The target was a DNA-binding MarR family transcriptional regulator from Actinomycetes.

Target sequence: MTEIDTTGTRELAKALVGLSHHVLHMFNDIGRGHDLTAQQTELVCAVIVRDRVRMSDLGKVMHLEKSNLSGLVDRTEKRGLIMRRRDPEDRRVTYVELTEEGRQVATSTHCEVTRRLNDLVAQLPAEVQLSLTEVVEKITES

Starting binder: DEVERRLGYFRLYGLFLMFFRVDRIARNAGGADPDETAEAIVRAVIESLRAVKREADDFLRRAAAQ

Structure prediction before any mutation:
Amino acid sequence: MTEIDTTGTRELAKALVGLSHHVLHMFNDIGRGHDLTAQQTELVCAVIVRDRVRMSDLGKVMHLEKSNLSGLVDRTEKRGLIMRRRDPEDRRVTYVELTEEGRQVATSTHCEVTRRLNDLVAQLPAEVQLSLTEVVEKITES
Amino acid sequence: DEVERRLGYFRLYGLFLMFFRVDRIARNAGGADPDETAEAIVRAVIESLRAVKREADDFLRRAAAQ
């Protein structure tokens, strides 16, 4: 650490970890309003982004082992937010899709998180907000 | 406008999934070199942002093909 010129990287990583705690706290608070754990909220978010997702792909996206993923999916399905569907062309493939209630929860979560993030950012000077936007756009340029 | 709404979902939820990943790297770092942990976090963020962009571009291509 002292002999490596990585001070900026450490400061950025520390800031990103701090931001992740704020974001996860927002998701946890919102999930508690729907009687969900943070992992269930993460699962619903992963599914809505993709409309439907293979169980195998979902495990990779969430970095969960099969047994842990299966238990999480079971609990979330019993909650009525997702459903399993077997691929009609390959019965060994199972997809996860959102139910109508699951889509409503995901949409509500999206709106509430967006509102809370906007409230947080609104305290910053306008030029800082613009600078942040430009950085994110530059990182995601293709 | 449905396309714009779907792009918003890809961007917002992709960023939130990214932060879940950041938290996991930080929590699982116990005993690891702090410089390696910091580098892994920054790399994970860059990779996640680019993946979100690729998935959104793929969605746009599929929507245009239909």

All structures and effects on binding described here were computed, and none was tested in an experiment.

The first candidate carried R24→Y in the binder's first helix, where the arginine formed a salt bridge with target E42 and a hydrogen bond to the backbone of M62. The mutation was predicted to be harmless but no help, so the starting binder remained the working design. The tyrosine found no lasting partner. Those arginine contacts may have been dispensable, or offset by new ones from binder Y9 to target I48 and T107.

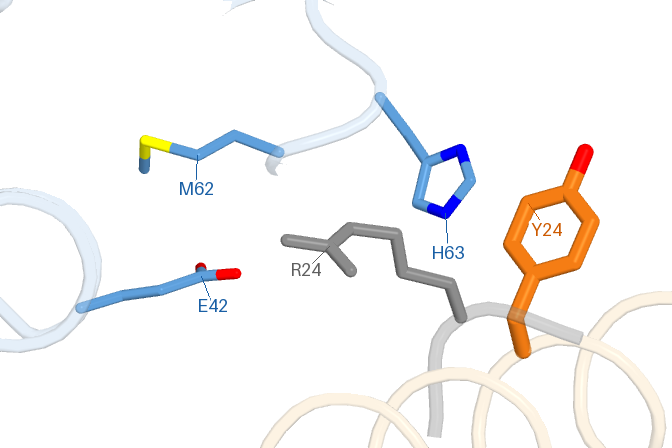
R24→Y, with the old side chain in gray, the new one in orange, and target E42, M62 and H63 in blue. Dashes in these pictures mark polar contacts in a single prediction; some don't hold up in repeat predictions, and the text doesn't count them.

F10→I replaced a first-helix ring that rested against target V49. The modelled interface improved, and this became the working design. Isoleucine only grazed V49, but binder R6 gained hydrogen bonds to the backbone of target I48 and V49, and binder Y9 settled against I48. The smaller side chain probably let its neighbors sit more favorably.

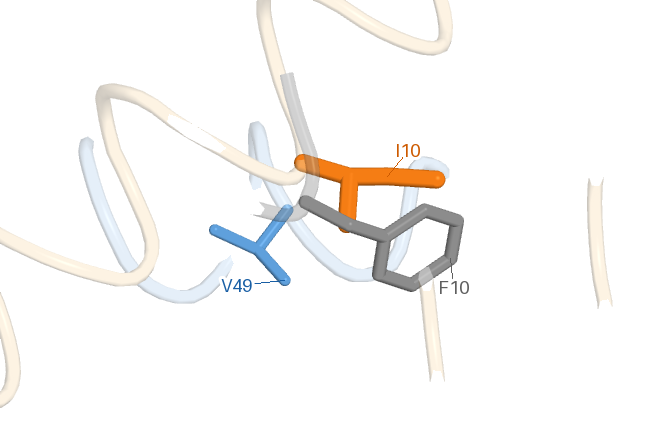
F10→I beside target V49.

R6→F/F20→R/R24→N changed three first-helix residues. R6 had those backbone bonds and touched target D51, F20 lay against target L24, F27, T41 and E42, and R24 paired with E42. The calculation favored the combination, and all three mutations were carried forward. R20 took over the salt bridge to E42 and bonded to the backbone of target V61 and M62, while F6 and N24 made little or no contact. Placing a positive charge beside the glutamate was a plausible cause, though it was not tested alone.

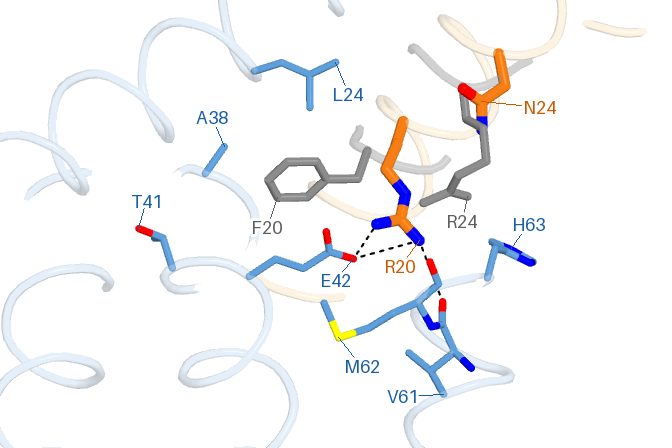
F20→R and R24→N near target L24, E42, V61 and M62.

Next came L12→F/R20→F/D23→S. Binder L12 touched target F27, H110 and V113, R20 held E42, and D23 hydrogen-bonded to target H21. This candidate was far inferior by the score. F12 added contact with target C45, but F20 retained only a contact with target L24, and S23 hardly reached H21. Losing two polar anchors could explain the drop, although the extra bulk at position 12 may have contributed.

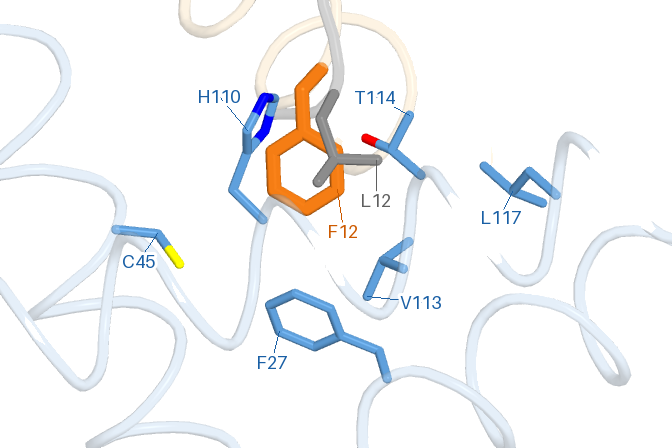
L12→F among target F27, C45, H110 and V113.

I10→V/D35→Y/E39→H/R50→S mostly concerned the second helix. I10 and E39 brushed target V49 and T9, respectively, D35 paired with target R10, and binder R50 bonded to the backbone of target I139. The set was predicted to weaken binding. Y35 and H39 leaned on target T6 and T9, but both polar links disappeared, as did a salt bridge from binder E55 to target R50. The added packing apparently did not cover these combined losses.

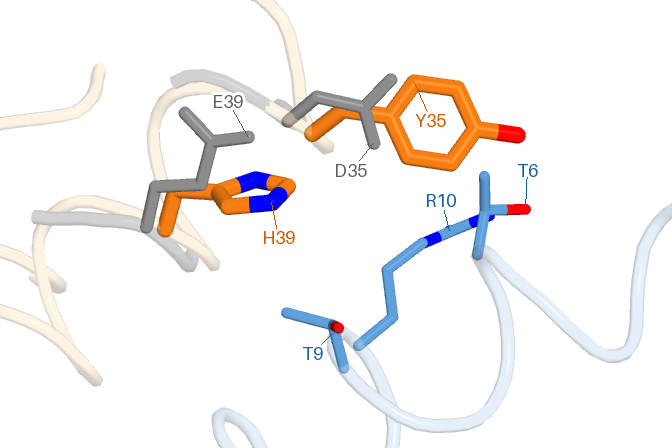
D35→Y and E39→H with target T6, T9 and R10.

F16→N altered a single first-helix residue nestled against target L24, F27 and E42. The modelled interface deteriorated. Asparagine kept only the F27 contact, suggesting that a small polar side chain was a poor cover for this largely hydrophobic patch.

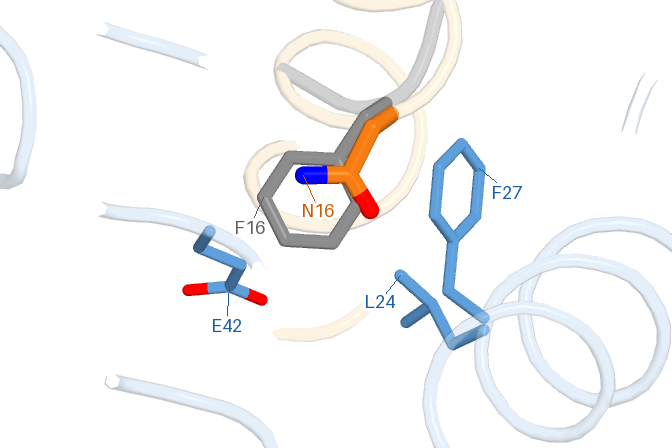
F16→N facing target L24, F27 and E42.

In G8→Q/Y9→N/D23→Y/R50→Y, every replaced residue had made a hydrogen bond to the target: G8 through its backbone to H110, Y9 to T107, D23 to H21, and binder R50 to the backbone of I139. The calculation strongly disfavored this candidate. Y50 preserved its backbone bond, but Q8 lost touch with the target and Y23 no longer bonded to H21. N9 bonded to H110 without replacing the ring's packing on target I48. The damage probably lay in the first helix, though no one mutation could be blamed.

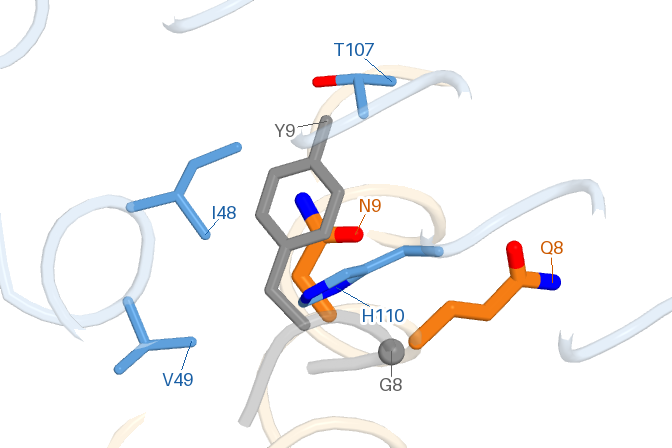
Y9→N and G8→Q near target I48, V49, T107 and H110.

Y13→I exchanged a first-helix tyrosine that spanned target C45, A46, V49 and V61. It was predicted to be harmful. Isoleucine kept most of those neighbors and added target E42, but missed V61. Binder L12 also lost target F27, and binder R20 lost its bond to the M62 backbone, so the long ring may have helped seat the whole helix.

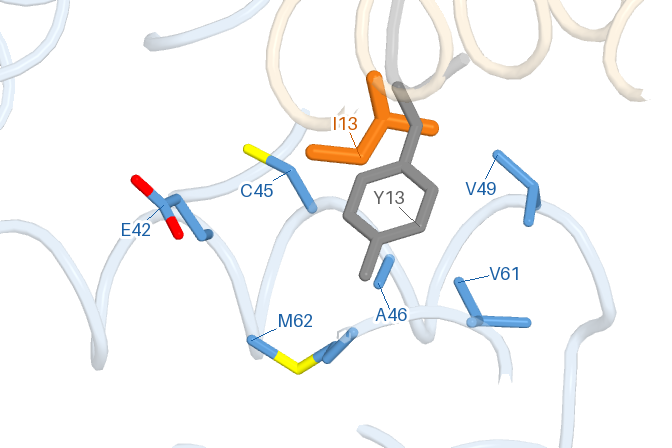
Y13→I amid target C45, A46, V49 and V61.

Y9→F removed just the hydroxyl from a binder residue that lay against target I48 and H110 and hydrogen-bonded to T107. By the score, the result was inferior. Phenylalanine packed more widely, reaching target V49 and A106, but could not make the hydrogen bond. That bond seemed to be worth more than the additional packing.

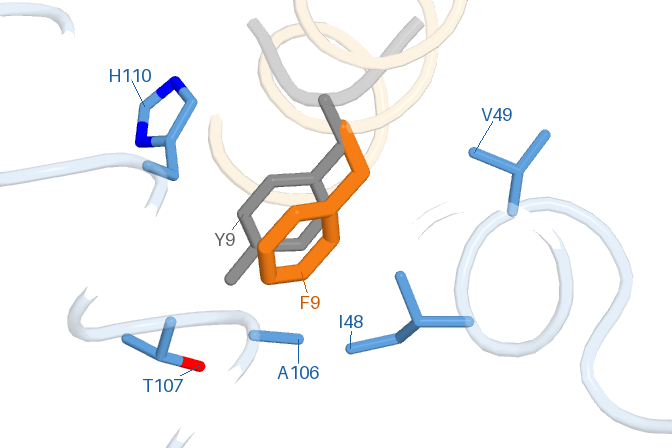
Y9→F with target I48, V49, A106, T107 and H110.

F16→L/R20→K/D35→I/A38→S involved both helices. F16 covered target L24, F27 and E42, R20 and D35 formed salt bridges to target E42 and R10, and binder A38 sat against target T9 and R10. Predicted binding stayed about level, and the working design was unchanged. L16 still touched F27, K20 kept the E42 salt bridge, and I35 and S38 both packed against T9 and R10. Preserving hydrophobicity at 16 and charge at 20 may have been enough.

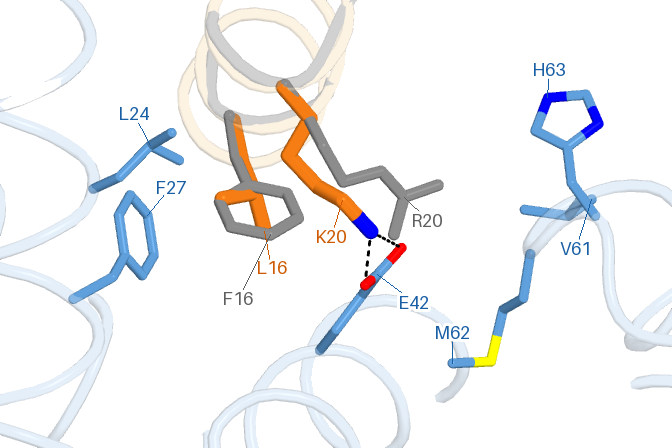
R20→K and F16→L near target L24, F27, E42 and M62.

Y9→F/Y13→D/R20→F/D35→E replaced the binder's partners for target T107, the patch around C45, E42 and R10, respectively. The modelled interface deteriorated. D13 found a salt bridge with target R50 and E35 bonded to target T6, but the T107 bond, the packing on C45 and V61, and both original salt bridges were gone. This fitted the earlier single mutations at 9 and 13, without showing how the cost was divided.

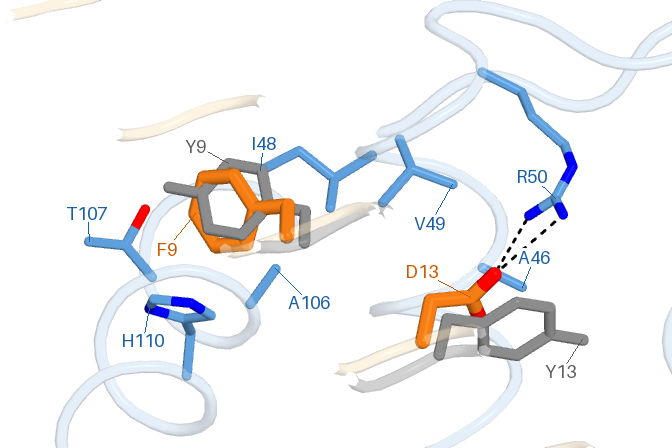
Y13→D and Y9→F beside target A46, V49, R50, T107 and H110.

Another candidate combined F6→Y/Y9→N/E39→L/K53→N. Binder F6 and E39 made only glancing contacts, whereas Y9 engaged target I48, T107 and H110, and K53 rested on target T140. The set was predicted to weaken binding greatly. N9 held only H110, N53 scarcely met T140, and binder L49 lost target I139, although L39 reached target I4. Loosening contacts on both helices at once was a likely reason.

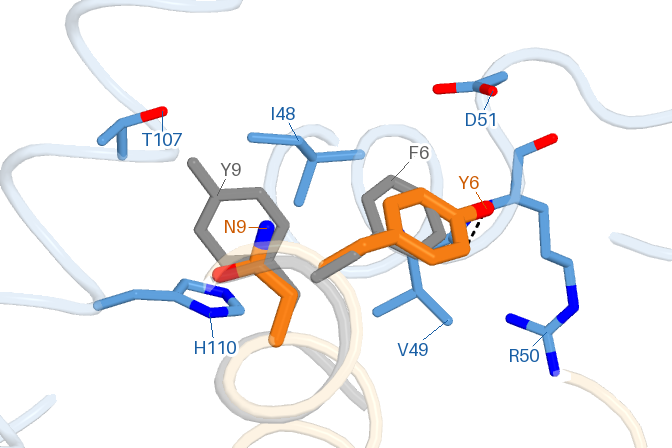
Y9→N and F6→Y with target I48, D51, T107 and H110.

Y9→S/R20→Y/K53→Y changed the binder residues that bonded to target T107, paired with E42 and leaned on T140. It was heavily disfavored by the calculation. The binder could not be placed reliably on the target, so there were no new contacts to interpret. Removing both the ring at 9 and the charge at 20 may have cost too much anchoring.

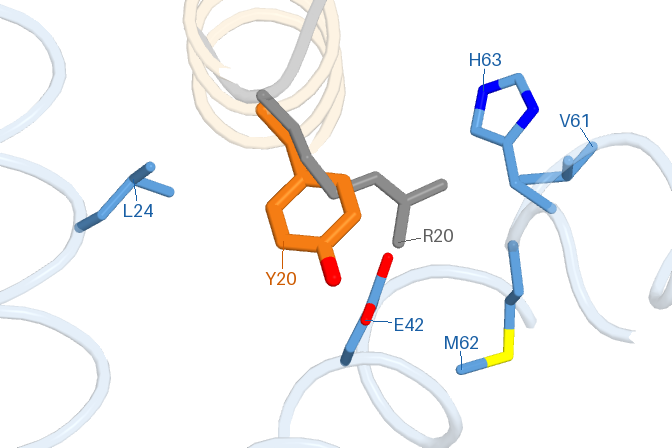
R20→Y with target L24, E42, V61, M62 and H63.

With F6→I/F16→W/V42→G, the old contacts were F6's light touch on target I48 and V49, F16's packing on target L24, F27 and E42, and V42's on target L12. This candidate scored as inferior. I6 remained marginal and tryptophan kept the same neighbors, but G42 lost its contact, and binder V45 slipped off target L16. Glycine removes packing surface and tends to destabilize helices, making it a suspect, although tryptophan was not cleared.

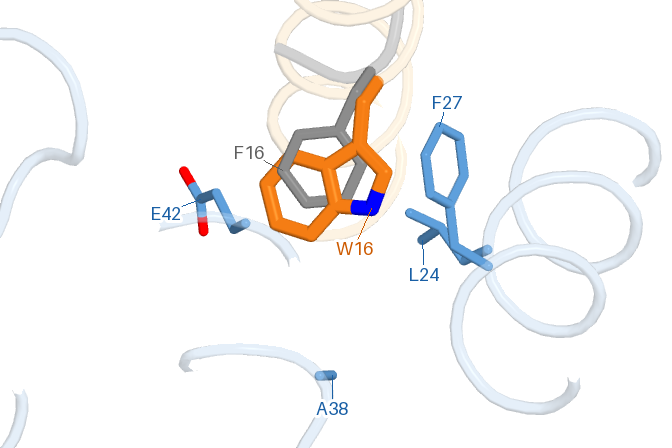
F16→W against target L24, F27, A38 and E42.

D35→L changed only the second-helix aspartate that paired with target R10. The calculation showed no real preference, and the aspartate stayed. Leucine gave up the salt bridge and lay against target T6. The charge pair therefore looked replaceable, and its loss alone was unlikely to explain the earlier setbacks involving this position.

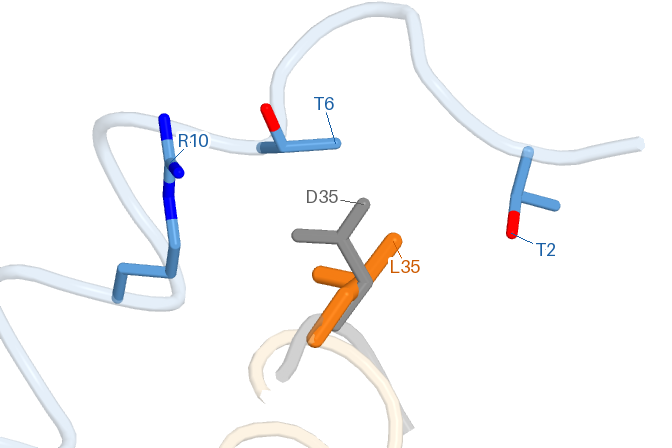
D35→L near target T2, T6 and R10.

I46→V shortened a second-helix side chain that touched target I139. It was predicted to be harmless, with no gain, and was not kept. Valine still reached I139, so the extra methyl group apparently mattered little.

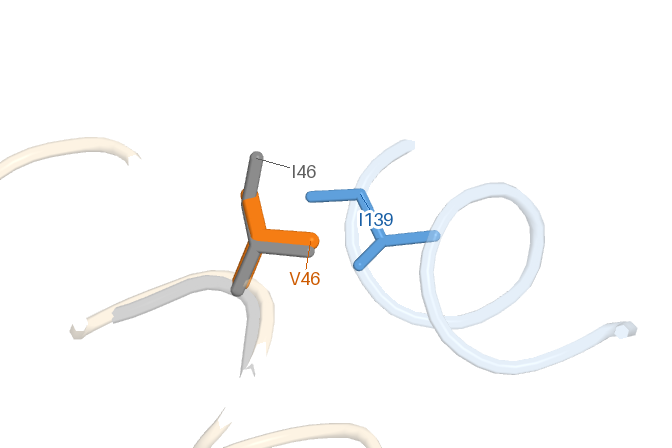
I46→V beside target I139.

D1→S/F6→R/F16→Y/N24→R involved two binder residues with no lasting contacts, D1 in the terminal loop and N24. F6 skimmed target I48 and V49, while F16 covered target L24, F27 and E42. The combination was predicted to strengthen binding and became the working design. Y16 kept the ring's packing and added a hydrogen bond to E42, and R6 bonded to the V49 backbone and formed a salt bridge with target D51. S1 stayed free and R24 only brushed target H63, so positions 6 and 16 were the likeliest contributors, though neither was isolated.

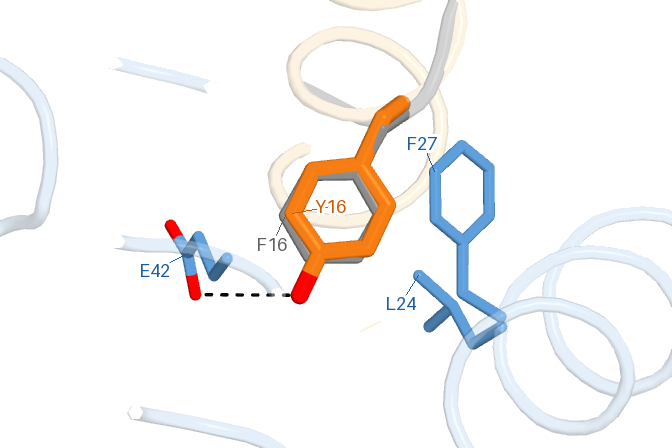
F16→Y with target L24, F27 and E42.

That candidate was the best overall, far superior to the start by the score and with a confidently modelled interface. With arginine back at 6 and 24, its net mutations were D1→S/F10→I/F16→Y/F20→R.

Final binder: SEVERRLGYIRLYGLYLMFRRVDRIARNAGGADPDETAEAIVRAVIESLRAVKREADDFLRRAAAQ

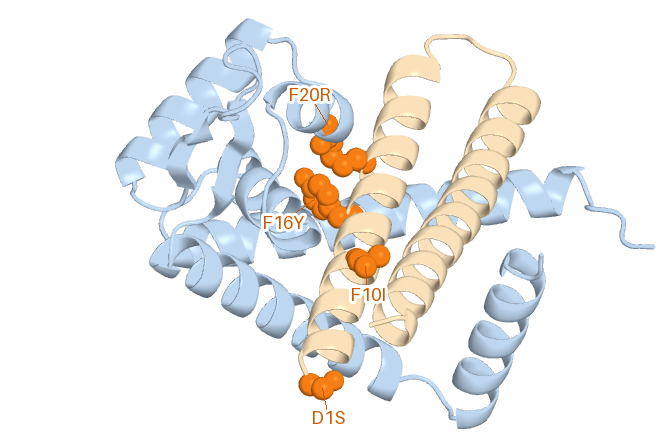
The final complex, with the target in pale blue, the binder in pale orange, and side chains that differ from the start as orange spheres.

Against this target, the predictions favored a first helix that combined aromatic packing with well-placed polar groups. That meant tyrosine at binder position 9 to bond with target T107, tyrosine at 13 to stretch from target C45 to V61, and a sizeable hydrophobic side chain at 16, where tyrosine could also bond to target E42. The best design also had a positive charge at 20 for E42, aspartate at 23 for target H21, arginine at 6 for target D51, and isoleucine rather than phenylalanine at 10.

Binder L12, F19 and V22 supplied further hydrophobic packing, which the second helix extended through I41, V42 and V45 near target L12, A13 and L16, and I46 and L49 against target I139. Positions 24, 35 and 46 tolerated the single mutations tried. The calculations argued against losing the hydroxyl at 9, shortening 13 or putting a small polar residue at 16. Less directly, since these changes came in combinations, they also disfavored an aromatic residue at 20, replacing the aspartate at 23, and glycine at 42.